The target is a DUF5659 domain-containing protein from Lactococcus.

Target sequence: MENLKDKMYFCYSNKQKDFLNQKGIASLFSARHAKTNKLFYVFYQSEELGQALTEFTEKKAEFFKNN

Starting nanobody, numbered sequentially along the chain: QVQLVESGGGLVQAGGSLRLACIASGRTSSILIMAWFRQAPGKEREFVAAILWSGGNTYYGESVKGRFTISRDNAKNTVYLQMNRLKPEDTAVYFCAAITPDEDSGYPNEGYVFWGQGTQVTVSS

All structures and binding effects described here are computed rather than measured.

The first trial makes the CDR2 substitution Y59W in the starting nanobody, which serves as the template, the best design so far. Scoring it suggests poorer binding to the target. The binder's Y59 packs against target A31 and hydrogen bonds to the backbone of target R32, whereas the variant cannot be placed reliably. Tryptophan is bulkier and lacks the hydroxyl, so it may be unable to reproduce this fit. The template keeps Y59.

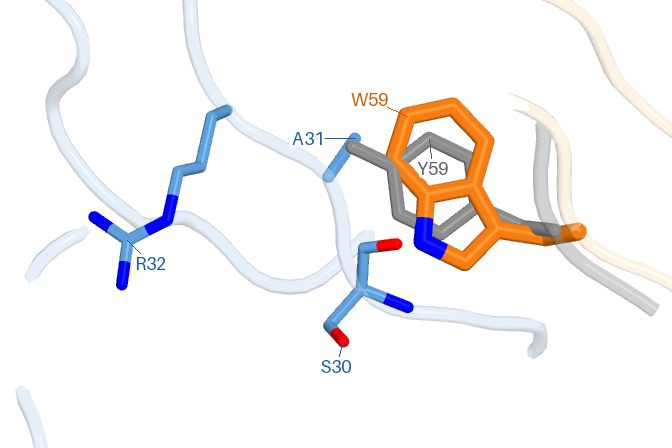
Y59W beside target S30, A31 and R32, with the old side chain gray, the new one orange and target residues blue. Each close-up shows one of several predicted models, with close polar atoms joined by dashes; a bond that most other predictions lack is treated as absent in the text.

The next trial pairs G55K in CDR2 with V113T in CDR3. Put simply, the pair is predicted to make the binder stick less tightly. Binder G55 only grazes target A34, but V113 forms a backbone hydrogen bond with target D6 and packs against D6 and M8. The variant's position is uncertain. A polar threonine may suit the methionine poorly, or the loop may need glycine's flexibility. Neither change is kept.

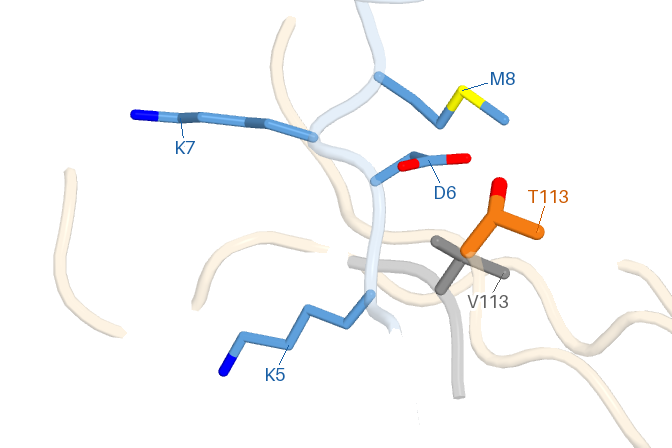
V113T beside target K5, D6, K7 and M8.

Under the variant combining I33V in CDR1 and N109I in CDR3, interaction with the target is expected to be essentially unaffected. The shorter V33 still touches target F29 but loses F40. I109 keeps the packing on target Y9 and the backbone pairing with F10, giving up asparagine's additional hydrogen bond to that backbone. Among other shifts, binder S105 and G106 gain hydrogen bonds to target H33 and T36, which may offset the losses. The template is unchanged.

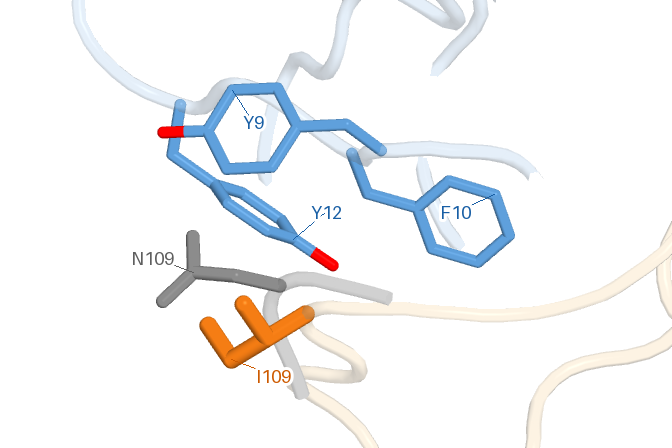
N109I beside target Y9, F10 and Y12.

Introducing A50M and L52V in CDR2, with G111F in CDR3, greatly weakens predicted binding. In the template, A50 rests against target F29, L52 lies at the fringe of the interface, and G111 pairs its backbone with target M8. No dependable arrangement emerges for the variant. Large side chains replacing alanine and glycine could crowd these close approaches, though no single substitution can be blamed. All are discarded.

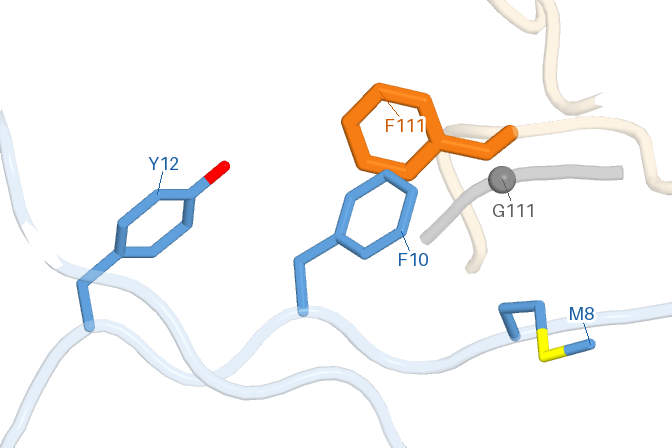
G111F, laid onto the template's pose, beside target M8, F10 and Y12.

A50V and Y59W in CDR2 and Y107W in CDR3, when placed in the template, shift predicted binding unfavorably. Each enlarges a contact residue: A50 meets target F29, Y59 meets A31 and R32, and Y107 lies against Y12, H33 and T36. The new contacts cannot be read with confidence. Since Y59W is unfavorable alone, the result says little about its companions, and the template stands.

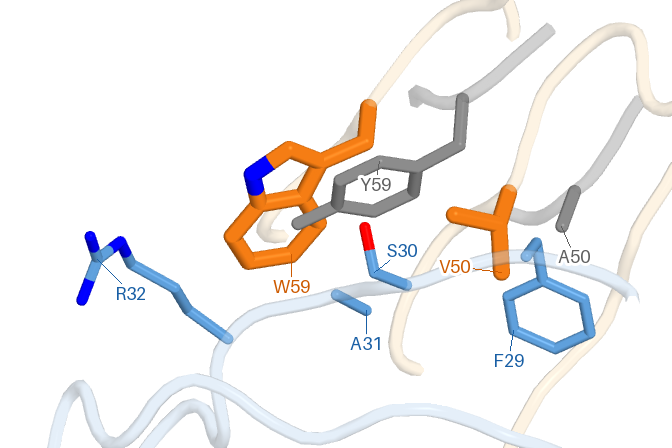
Y59W and A50V beside target F29, S30, A31 and R32.

Scoring the CDR3 pair I99D and P108V suggests much poorer binding. Binder I99 sits among the hydrophobic target residues M8, F10 and F29, while the backbone of P108 hydrogen bonds to target Y12. The variant has no reliable placement. Burying a carboxylate without a partner is costly, which makes aspartate a plausible cause, although P108V is not tested separately. Both are dropped.

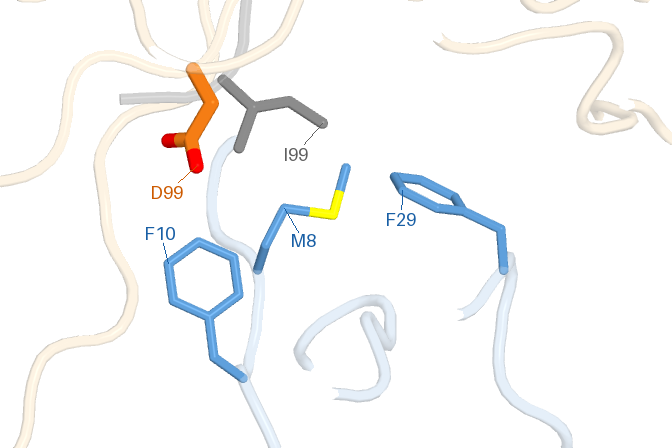
I99D, laid onto the template's pose, beside target M8, F10 and F29.

The CDR1 substitution L32E is predicted to make the binder hold the target less tightly. Leucine packs against the ring of target F10, and with glutamate the complex is no longer confidently modelled. A charged group is probably a poor replacement for hydrocarbon beside this aromatic surface. L32 stays.

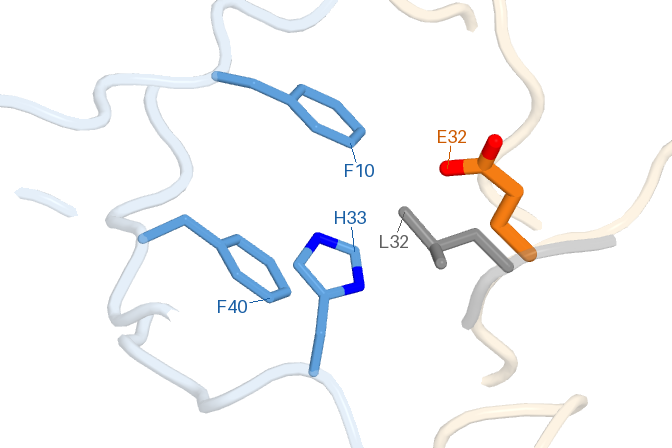
L32E beside target F10, H33 and F40.

With I99F and E110D in CDR3, interaction is expected to be disfavored. The template's I99 fits against target M8, F10 and F29, and E110 hydrogen bonds to target Q45. The variant's contacts are uncertain. Phenylalanine preserves hydrophobicity but may have the wrong shape, and the shorter aspartate may fall short of Q45. The pair is set aside.

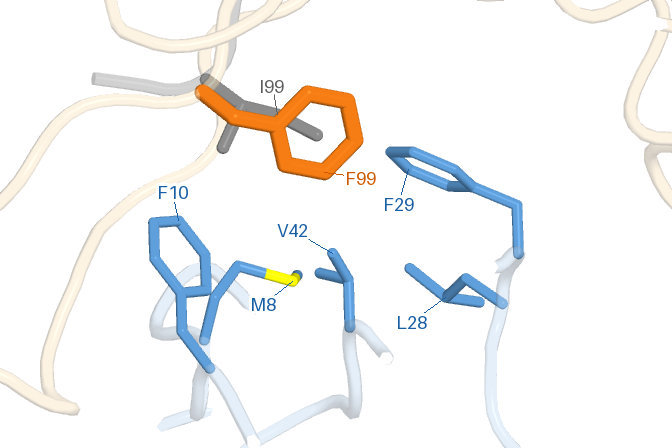
I99F beside target M8, F10, L28, F29 and V42.

Combining A50F in CDR2 with Y107Q and Y112F in CDR3 weakens predicted binding. The changes put a large ring where alanine meets target F29, remove the ring lying against target Y12, H33 and T36, and take the hydroxyl from the tyrosine on target K7. No convincing complex results. Every enlargement of A50 so far accompanies a decline, which hints at limited room, but always alongside other changes. The template is retained.

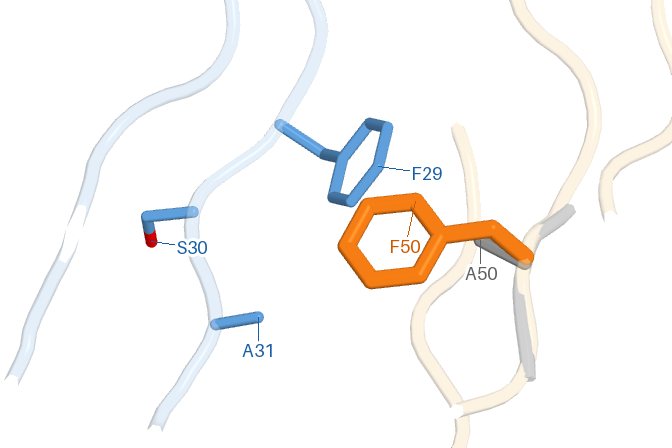
A50F, laid onto the template's pose, beside target F29, S30 and A31.

Placing I33V in CDR1 and S54H in CDR2 moves predicted binding in an unfavorable direction. Binder I33 packs on target F29 and F40, S54 just brushes target A34, and the variant's placement is unclear. Valine was tolerated earlier, so suspicion falls on the larger histidine, although I33V then had a different partner. Neither is adopted.

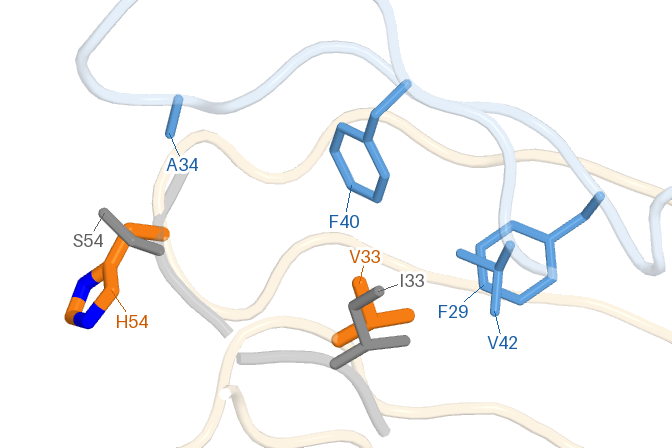
I33V and S54H beside target F29, A34, F40 and V42.

Scoring L52N in CDR2 suggests better binding. Leucine makes only glancing contact with target A31, R32 and A34, and asparagine remains similarly peripheral. Elsewhere, binder I99 loses target M8, Y107 loses Y12, and E110 loses its hydrogen bond to Q45, so the contacts do not explain the gain. A polar amide may simply suit this edge better than leucine does. L52N enters the template.

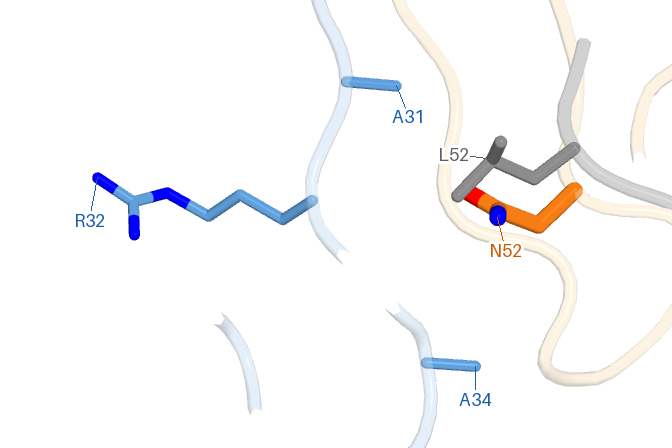
L52N beside target A31, R32 and A34.

Together, E110T and I113's replacement of valine (V113I) in CDR3 are predicted to make the binder stick far more tightly. Binder position 110 is only loosely associated with target M8, F10 and Q45, both before and after. At 113, isoleucine preserves the backbone bond to target D6 and the packing on M8, and adds packing on D6 that the current template lacks. Its extra carbon may fill the space better, but removing the charge at 110 could also contribute. Both are carried forward.

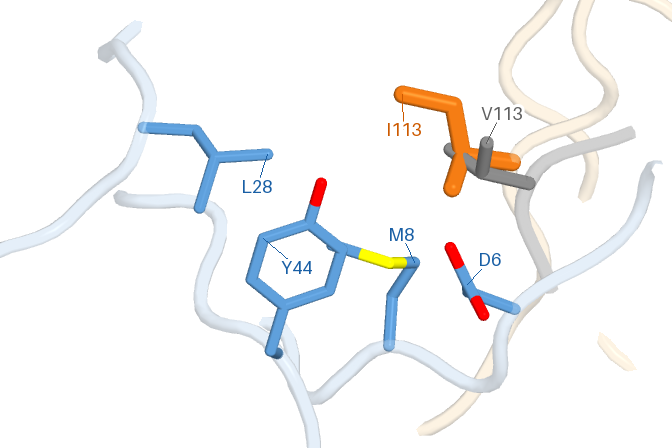
V113I beside target D6, M8, L28 and Y44.

Under the variant carrying I33V in CDR1, Y59N in CDR2 and T100Y in CDR3, interaction is expected to be less favorable. V33 keeps target F29 and F40 and adds A31, while position 100 remains marginal. N59 hydrogen bonds to target S30, but gives up tyrosine's packing on A31 and its bond to the R32 backbone. The binder's framework residue W115 also loses target Y44. Together with Y59W, this suggests that tyrosine is hard to replace, though Y59N is not isolated. The template stays as it is.

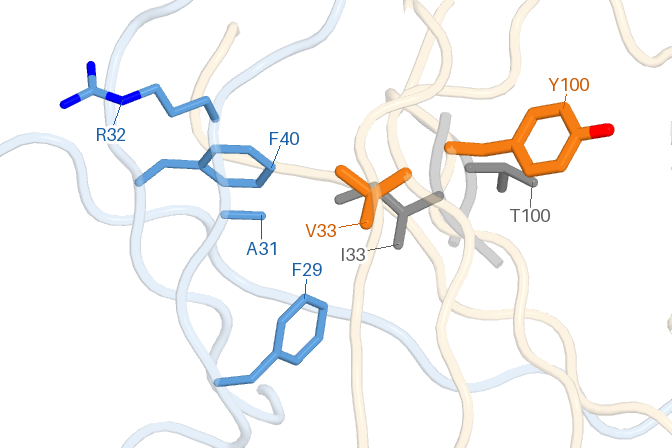
I33V and T100Y beside target F29, A31, R32 and F40.

The CDR3 substitutions P108E, Y112R and I113V lower predicted binding. E108 loses the backbone hydrogen bond to target Y12, and R112 keeps target K7 but loses K5, while V113 makes the same contacts as isoleucine. Binder D102 gains a salt bridge to K7, yet F114 leaves K5 and W115 loses its hydrogen bonds to target L4 and D6. The loosening of this stretch plausibly outweighs the new ion pair. None is kept.

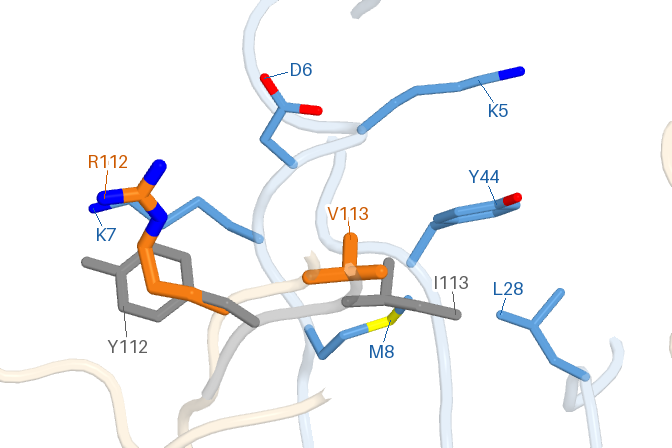
I113V and Y112R beside target K5, D6, K7, M8, L28 and Y44.

I33L in CDR1 with P101A and P108S in CDR3, when placed in the template, shifts predicted binding favorably. Leucine holds target F29 and F40 and also reaches A31. A101, like the proline before it, hardly meets target F10, and S108 preserves the backbone bond to target Y12. Binder L32 and Y107 gain packing on target H33 and K38, respectively. Leucine's shape may fit better, or removing the prolines may let the loop settle. All three join the template.

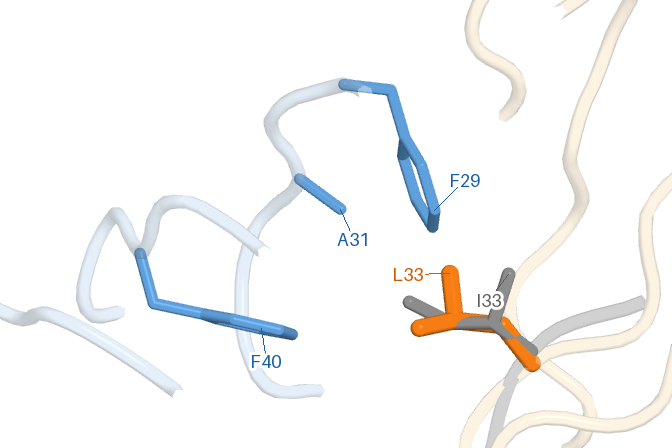
I33L beside target F29, A31 and F40.

Scoring L33Y in CDR1 suggests far poorer binding. Tyrosine still touches target A31 and F40 but loses F29. Binder L32 and Y107 lose target H33 and K38, and N52 loses a hydrogen bond that it makes in this template to the target R32 backbone. The large ring seems to disturb its surroundings at a site that accommodates branched aliphatic residues. L33 is retained.

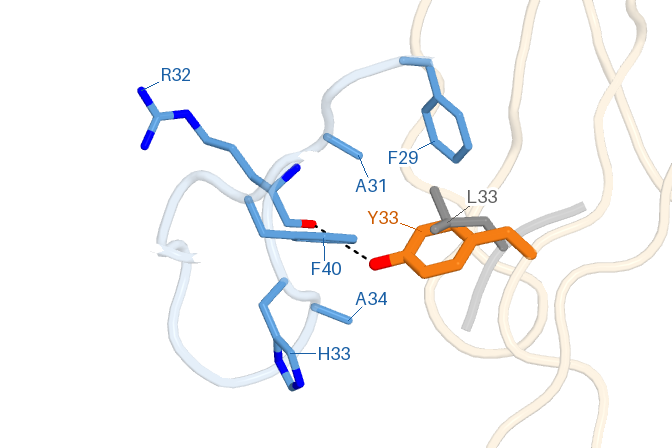
L33Y beside target F29, A31, R32, H33, A34 and F40.

Put simply, A50G in CDR2 is predicted to leave the binder sticking about as before. Removing the methyl group ends steady contact with target F29, while binder L32 gains packing on target F10. Smallness may matter more at position 50 than the contact itself. The template keeps alanine.

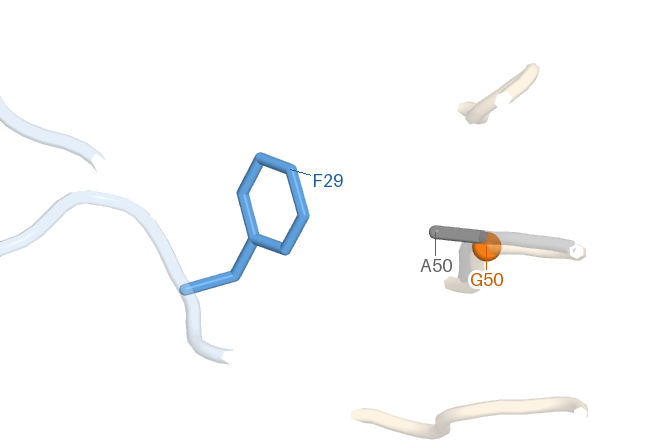
A50G beside target F29.

The best design overall carries I33L, L52N, P101A, P108S, E110T and V113I. It has a confidently modelled interface and is predicted to bind far better than the starting nanobody.

Final sequence: QVQLVESGGGLVQAGGSLRLACIASGRTSSILLMAWFRQAPGKEREFVAAINWSGGNTYYGESVKGRFTISRDNAKNTVYLQMNRLKPEDTAVYFCAAITADEDSGYSNTGYIFWGQGTQVTVSS

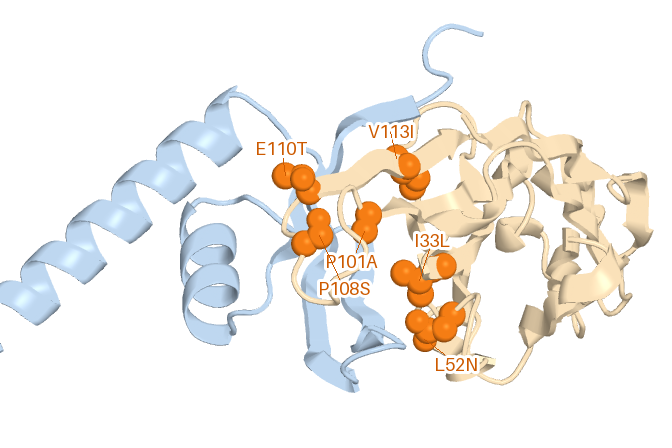
The whole final complex, with the target pale blue, the binder pale orange and side chains that differ from the start as orange spheres.

The predictions favor a binder whose backbone runs alongside the target's N-terminal segment, with binder N109, G111, I113 and W115 hydrogen bonding to target F10, M8, D6 and L4, respectively. Along this stretch, the best design has isoleucine at 113 against M8, aromatic residues at 112 and 114 against the target's lysines, and an uncharged threonine at 110. Binder S108 bonds to target Y12, Y107 packs on T36 and K38, and D104 forms a salt bridge with K35.

Around target F29, the predictions favor hydrophobic side chains of the right size: leucine at binder position 33, isoleucine at 99 and alanine or glycine at 50, supported by the framework's F37 and F47. Near target A31 and R32, they favor tyrosine at 59 and asparagine at 52. The clearest substitutions to avoid, each tested alone, are glutamate at 32, tyrosine at 33 and tryptophan at 59. Combined trials also argue, less firmly, against charge or an aromatic ring at 99 and added bulk at 50 or 111.